Designing a nanobody against the spore protease YyaC

A methionine near the C-terminal end of the target sits at the center of this binding site, with four side chains of the starting nanobody gathered around it. The target is the spore protease YyaC from Alicyclobacillaceae, the site is a stretch of helix and the short tail that follows it, and the binder is a VHH of 117 residues. Every structure and outcome described here is a computational prediction, and none has been tested by experiment.

Target sequence: MKNSQTDFTEMPAGGVIGRVAFDELDATQRLGEFLDQGLALCRQSQILVVCVGTDRSTGDAFGPIIGSRLRALPRITGVDVFGTLDEPVHAVNLGHTLERIKEQYQDPPFVIAIDACLGKFDHVGHIMVEQGPLRPGAGVKKTLPEFGDLTVTGIVNVSGFMEYFVLQNTRLGIVIKMCDIVVHALHASLQKYAVTQRMRLGV

Starting binder sequence: QLQLVESGGGLVQAGGSLRLSCTASGSTEAMGWFRQGPGKEREFVATILWSDGSTYYADSVKGRFTISRDNAKNTLYLQMNSLKSEDTAVYYCAALGRDPYAFYLVWGKGTRVTVSS

Folding the sequences together gives this model.
């Protein structure tokens, strides 16, 4: 968001919609506003939330925790969730999962991709919403397919070679607070979208 | 059971204005207006969400119609300005009600709007 160019329009194709820190006063409300903006692009009757990660580390559990908690909430018509602690979606099975989605849904769904990432020290604890697909980080030898129409990423730790050991640890408490914000904001935004679609379609 | 009562339809000249009302007998998650013109399918006009007051309009009515509500009277309004002959239709109030576990859509009986040239 802070990388705006003076010669470009305010509405680039694909890009950051917004970013919040987990400890901001209105973090959940602000994240919901960014999610609502991203969902304004949705034309599909089906939305999938695909949460990437595993429970092998606290940081990588960001996605699966969100997925598990969303599935525990009351179901929203037209919304399905993939990637939970018990049934994770990760680098090894992502391609297969995407092929299963193509077979399961007659019309292509709108996909919200959720993943943890690494970033700068002063961005740890931030949640970013971007239009467009989730992209693998630089340096990944085996390229994963890009996927998603809207992307939510949590910056759970610092990127860098040796800074792993000089950072304050990725504390489970911070990851859980980030997950809570995403779960509440996303569930509210998806419920709002579903209500709006029912009123628009008269069904 | 949630019930909807519309009023305010009538005959108006092109370029004129009308205000439709719809009173709901109970709480709703959203309310809105649809319309059905002669020989046409019923189409969405506008909706307002009860949670945050967000409004959404069909392209054909943006800038001319305004949806609003009065919480004290539990009443939905549609202010229709700059009316055109193609706005002639039966206008239906719709509401999304909620029991503890499910949403359900309720329709009014409709109110006729005729726009004469």
């Amino acid at each position: 968001m802070k990388n705006s160019q003076t010669d470009f329009t305010e509405m680039p194709a694909g890009g950051v919609i917004g970013r919040v820190a987990f400890d901001e006063l209105d973090a959940t409300q602000r994240l919901g506003e960014f999610l609502d903006q991203g969902l304004a692009l949705c034309r599909q009757s089906q939305i999938l939330v695909v949460c990437v990660g595993t429970d092998r580390s606290t940081g990588d559990a960001f996605g699966p925790i969100i997925g598990s908690r969303l599935r525990a909430l009351p179901r929203i018509t037209g919304v399905d969730v993939f990637g939970t602690l018990d049934e994770p979606v990760h680098a090894v099975n992502l391609g297969h999962t995407l092929e299963r989605i193509k077979e399961q849904y007659q019309d292509p769904p709108f996909v919200i991709a959720i993943d943890a990432c690494l970033g700068k020290f002063d961005h740890v604890g931030h949640i970013m919403v971007e239009q467009g697909p989730l992209r693998p980080g630089a340096g990944v030898k085996k390229t994963l397919p890009e996927f998603g129409d809207l992307t939510v990423t949590g910056i759970v730790n610092v990127s860098g070679f040796m800074e792993y050991f000089v950072l304050q640890n990725t504390r489970l408490g911070i990851v859980i607070k980030m997950c809570d914000i995403v779960v509440h904001a996303l569930h509210a935004s998806l419920q709002k979208y579903a209500v709006t679609q029912r009123m628009r379609l008269g069904v | 059971q949630l019930q909807l009562v519309e009023s305010g339809g009538g005959l108006v000249q092109a370029g004129g204005s009308l205000r439709l009302s719809c009173t709901a007998s109970g709480s709703t998650e959203a309310m809105g207006w649809f319309r059905q013109g002669p020989g046409k399918e019923r189409e969405f006009v506008a909706t307002i969400l009860w949670s945050d007051g967000s409004t959404y309009y069909a392209d054909s009515v943006k800038g001319r119609f305004t949806i609003s509500r009065d919480n004290a009277k539990n009443t939905l309004y549609l202010q229709m300005n700059s009316l055109k002959s193609e706005d002639t239709a039966v206008y239906y109030c719709a509401a999304l009600g909620r029991d503890p576990y499910a949403f359900y859509l309720v329709w009014g009986k409709g109110t006729r709007v005729t726009v004469s040239s």

Residues are numbered sequentially along each chain, without an antibody numbering scheme. In the starting model, binder A30, F34, F44 and T47 surround that methionine, M199. Target K192 rests against binder L49, forms a salt bridge with D52 and hydrogen bonds to S54. Binder Y56, L96 and F103 lie along the helix, while L105 and W107 meet the tail. Each step is compared with the parent sequence, meaning the best design up to that point.

Step 1. Set against the parent sequence, L105->V is predicted to be far worse. Binder L105 lies against G202 and V203 in the target's tail, and with valine there the complex cannot be modelled with confidence. Valine is shorter and branches next to the backbone, so it may fail to reach the tail. The leucine stays.

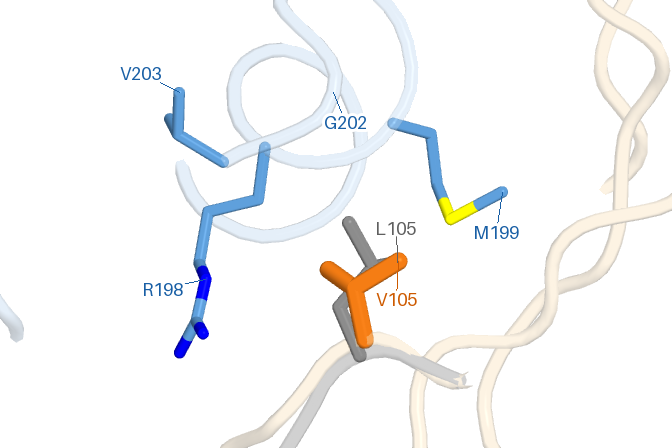
L105->V laid onto the parent pose near target R198, M199, G202 and V203, with the old side chain gray, the new one orange and target residues blue. Only one of the repeated predictions is pictured each time, with dashes for its possible hydrogen bonds; only those that persist from model to model count as bonds in the text.

Step 2. For the A94->L/L105->R variant, predicted affinity declines sharply. In the parent, binder A94 only grazes target M199 and L105 covers the tail; the variant has no reliable binding geometry. Leucine may crowd the methionine, or arginine may put a charge against a nonpolar surface, but the two effects cannot be separated. Neither substitution is kept.

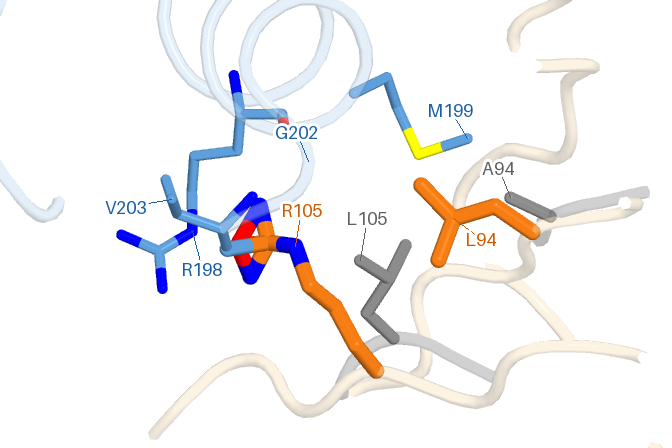
A94->L/L105->R with target R198, M199, G202 and V203.

Step 3. With Y56->I on the binder, computed affinity roughly matches that of the parent sequence. Isoleucine keeps the tyrosine's contact with target T196 and adds R200. Elsewhere, binder F103 gains packing and a backbone hydrogen bond with target R198, and L105 reaches M199, but S54 loses its hydrogen bond to K192. The gains and the loss may offset each other, and Y56 remains.

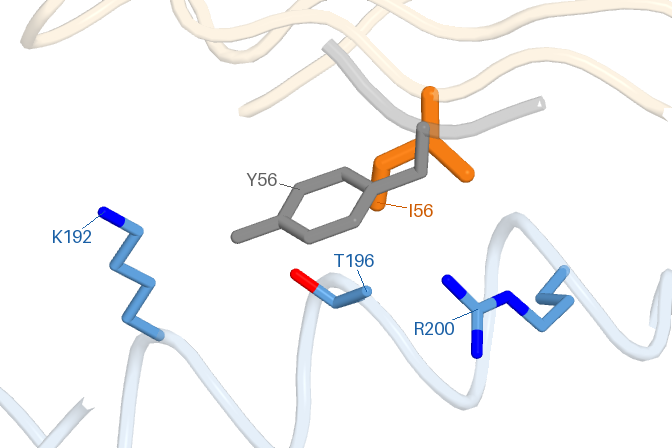
Y56->I with target K192, T196 and R200.

Step 4. The S54->W variant is expected to bind much less tightly than the parent sequence. The serine hydrogen bonds to target K192, and once it is replaced no convincing complex emerges. A bulky indole probably cannot reproduce that bond and may obstruct the lysine's approach. The serine is retained.

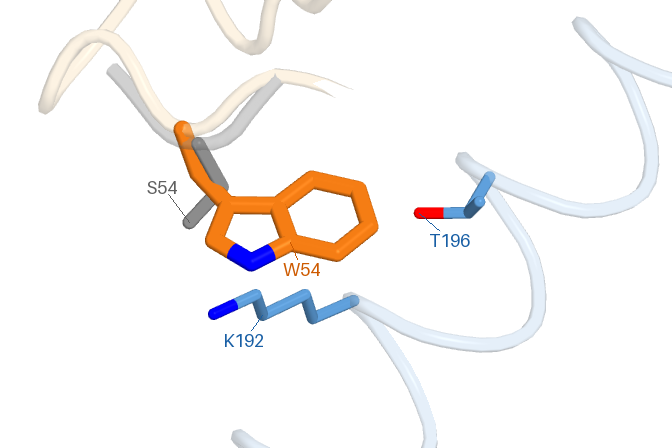
S54->W laid onto the parent pose beside target K192 and T196.

Step 5. Compared with the parent sequence, F103->W is predicted to be better. Phenylalanine touches target Q191 and V195; tryptophan keeps both and extends to A194 and R198, while binder E29 picks up a contact with V195. The larger ring system seems to help by spanning more of the helix face. W103 is carried forward.

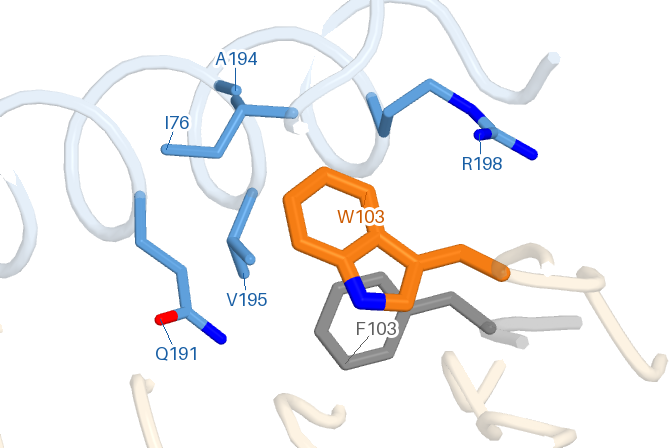
F103->W with target I76, Q191, A194, V195 and R198.

Step 6. For A30->K/W103->L, modelled affinity falls steeply. The parent has binder A30 against target M199 and W103 spread along the helix, whereas the variant cannot be placed reliably. A long, charged lysine may fit poorly beside the methionine, and leucine offers less surface than tryptophan. This step alone cannot apportion the loss, and both substitutions are dropped.

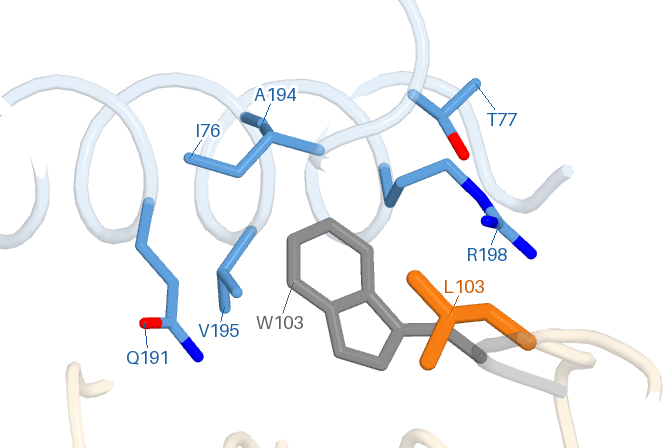
The W103->L substitution laid onto the parent pose near target Q191, A194, V195 and R198.

Step 7. With A30->V/R98->M on the binder, predicted affinity is greatly decreased relative to the parent sequence. Binder A30 sits against target M199, while R98 only brushes R75 and Q191, and the variant yields no trustworthy pose. Valine may be too wide for the space beside the methionine, but the arginine could matter more than its contacts suggest. The parent is unchanged.

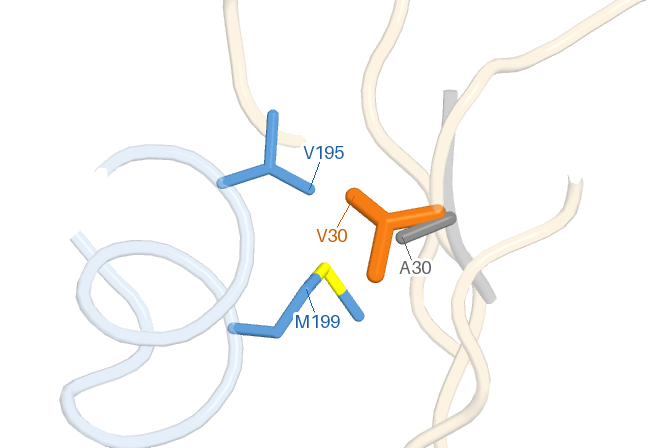
The A30->V substitution laid onto the parent pose beside target V195 and M199.

Step 8. The W103->L variant is expected to bind about as tightly as the parent sequence. Leucine merely skims target V195 and R198, giving up the tryptophan's broad packing, and binder E29 loses its contact with V195. The contacts do not explain why this costs so little. The result does point to A30->K as the likely source of trouble in step 6. W103 stays in the parent.

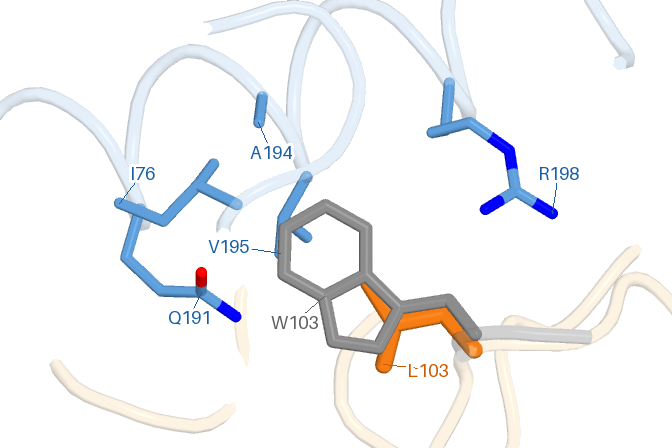
W103->L with target I76, Q191, A194, V195 and R198.

Step 9. Against the parent sequence, L49->Y comes out better in the prediction. Tyrosine preserves the leucine's contact with target K192 and also reaches V195, and binder L96 now touches M199. An aromatic ring can lie along the hydrocarbon part of a lysine, and here it appears long enough to bridge neighboring turns of the helix. Y49 joins W103 in the parent.

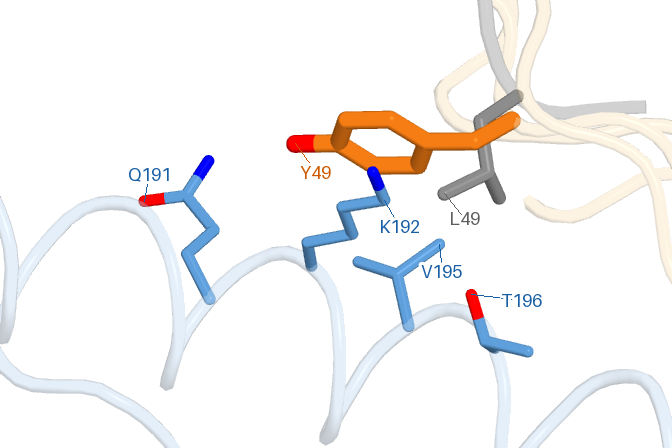
L49->Y with target Q191, K192, V195 and T196.

Step 10. For Y56->I, now made alongside Y49 and W103, computed affinity holds steady. As in step 3, isoleucine retains target T196 and adds R200. This position seems to accept either an aromatic or a branched aliphatic side chain, and an extra contact need not mean a better design. Y56 is kept.

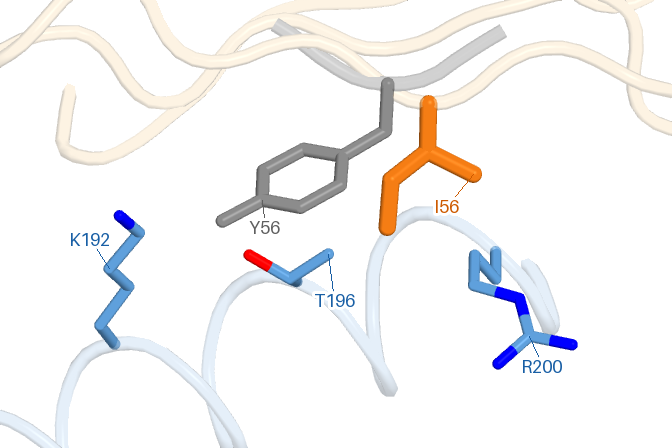
Y56->I with target K192, T196 and R200.

Step 11. With R98->W on the binder, modelled affinity drops far below that of the parent sequence. The arginine makes only glancing contact with target Q191, yet the variant has no dependable pose, so direct contacts do not account for the loss. One possibility is that R98 helps shape the binder loop that also carries L96 and W103. The arginine remains, and its replacement in step 7 cannot be assumed harmless.

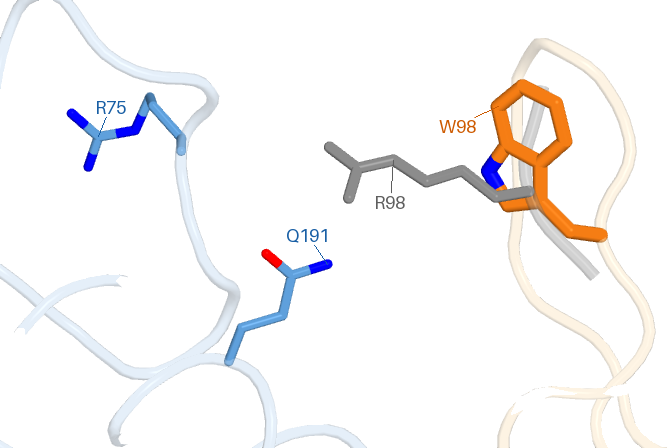
R98->W with target R75 and Q191.

Step 12. The G32->F variant is predicted to bind far less tightly than the parent sequence. Binder G32 lies just within reach of target M199, and phenylalanine leaves the complex without a credible arrangement. Having no side chain, glycine probably leaves room for the methionine, and a ring would compete for that space. G32 is retained.

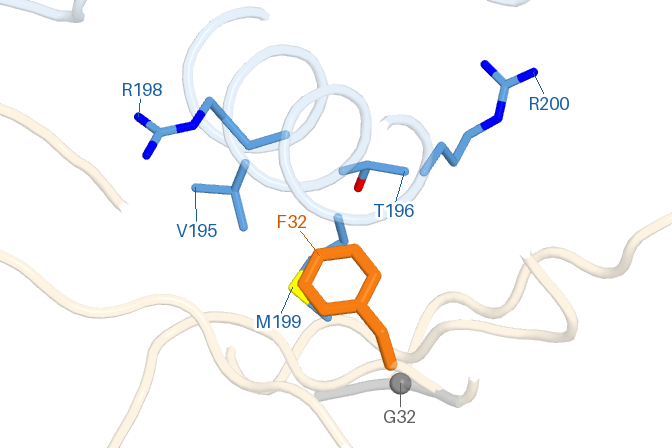
G32->F laid onto the parent pose near target V195, T196, R198, M199 and R200.

Step 13. Relative to the parent sequence, Y49->E is computed to be far worse. The tyrosine rests on target K192 and V195, and with glutamate the binder finds no well-defined placement. An acid might seem a natural partner for lysine, but the order of tyrosine, then leucine, then glutamate suggests that this position depends on nonpolar surface. Y49 stays.

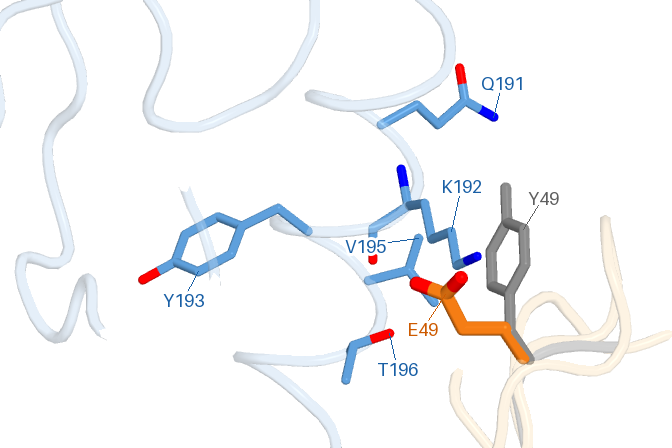
Y49->E laid onto the parent pose near target Q191, K192, Y193, V195 and T196.

Step 14. For the D52->S variant, expected affinity declines severely. Aspartate supplies the salt bridge to target K192, and without it the binding mode becomes uncertain. Serine is polar but shorter and uncharged, which suggests that the negative charge matters here, even though an acid fares badly at binder position 49. D52 is kept.

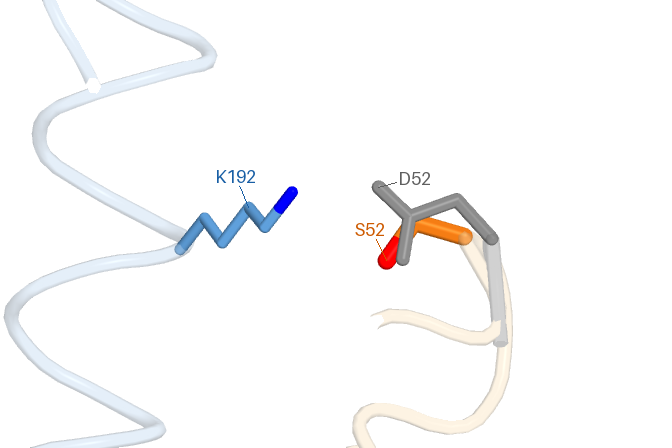
D52->S laid onto the parent pose beside target K192.

Step 15. With W103->M/L105->F on the binder, predicted affinity is increased relative to the parent sequence. Binder position 103 narrows from target A194, V195 and R198 to V195 alone, while F105 keeps G202 and V203 and adds M199. A ring that links the tail to the central methionine is a plausible source of the gain, but neither substitution is tested alone, so the credit belongs to the pair. Both are carried forward.

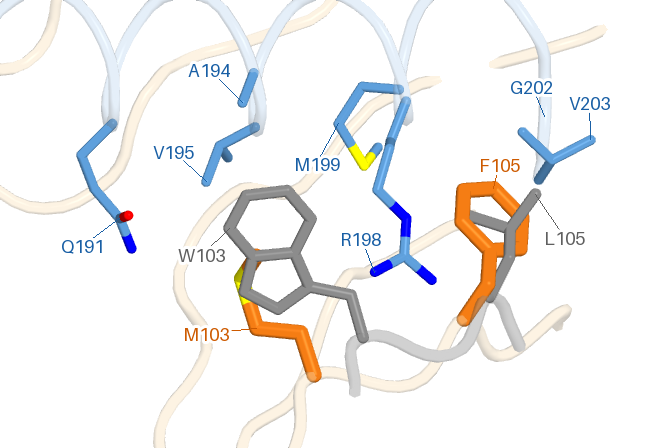
W103->M/L105->F with target A194, V195, R198, M199, G202 and V203.

The best design overall is the product of step 15, which differs from the start by L49->Y/F103->M/L105->F. It is predicted to be far better than the starting nanobody, although confidence in its modelled interface is only moderate.

Final binder sequence: QLQLVESGGGLVQAGGSLRLSCTASGSTEAMGWFRQGPGKEREFVATIYWSDGSTYYADSVKGRFTISRDNAKNTLYLQMNSLKSEDTAVYYCAALGRDPYAMYFVWGKGTRVTVSS

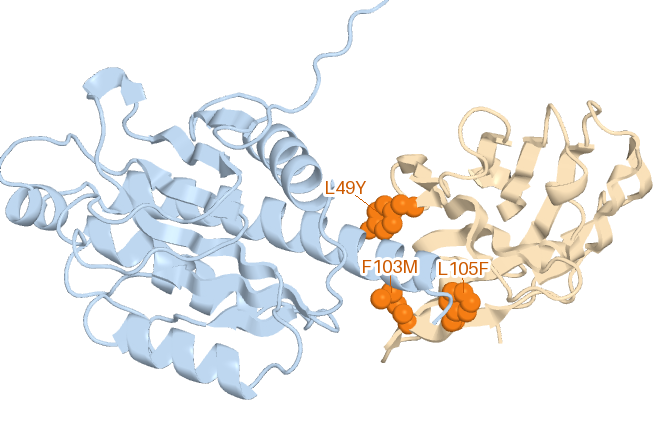
The whole final complex, with the target pale blue, the binder pale orange and the side chains that differ from the start as orange spheres.

The predictions favor a binder that encloses target M199 in a largely nonpolar pocket while leaving it room. Binder A30, F34, F44, T47, L96 and F105 line that pocket, with glycine best left at position 32 and probably alanine at 30. At the target's tail, binder position 105 works beside W107 and suits a hydrophobic side chain with reach, leucine or phenylalanine. Target K192 is the second anchor, best served by an aromatic ring at binder position 49, an aspartate at 52 and a small hydrogen-bonding residue at 54.

Along the helix there is more freedom: binder position 103 accepts several hydrophobic side chains near target V195, and 56 takes tyrosine or isoleucine against T196. The predictions argue against bulk at binder positions 32 and 54, an acid at 49, loss of the acid at 52, shortening of 105 and tryptophan in place of R98. Less certainly, because the evidence comes from paired substitutions, they also disfavor positive charge at 30 or 105 and a larger residue at 94.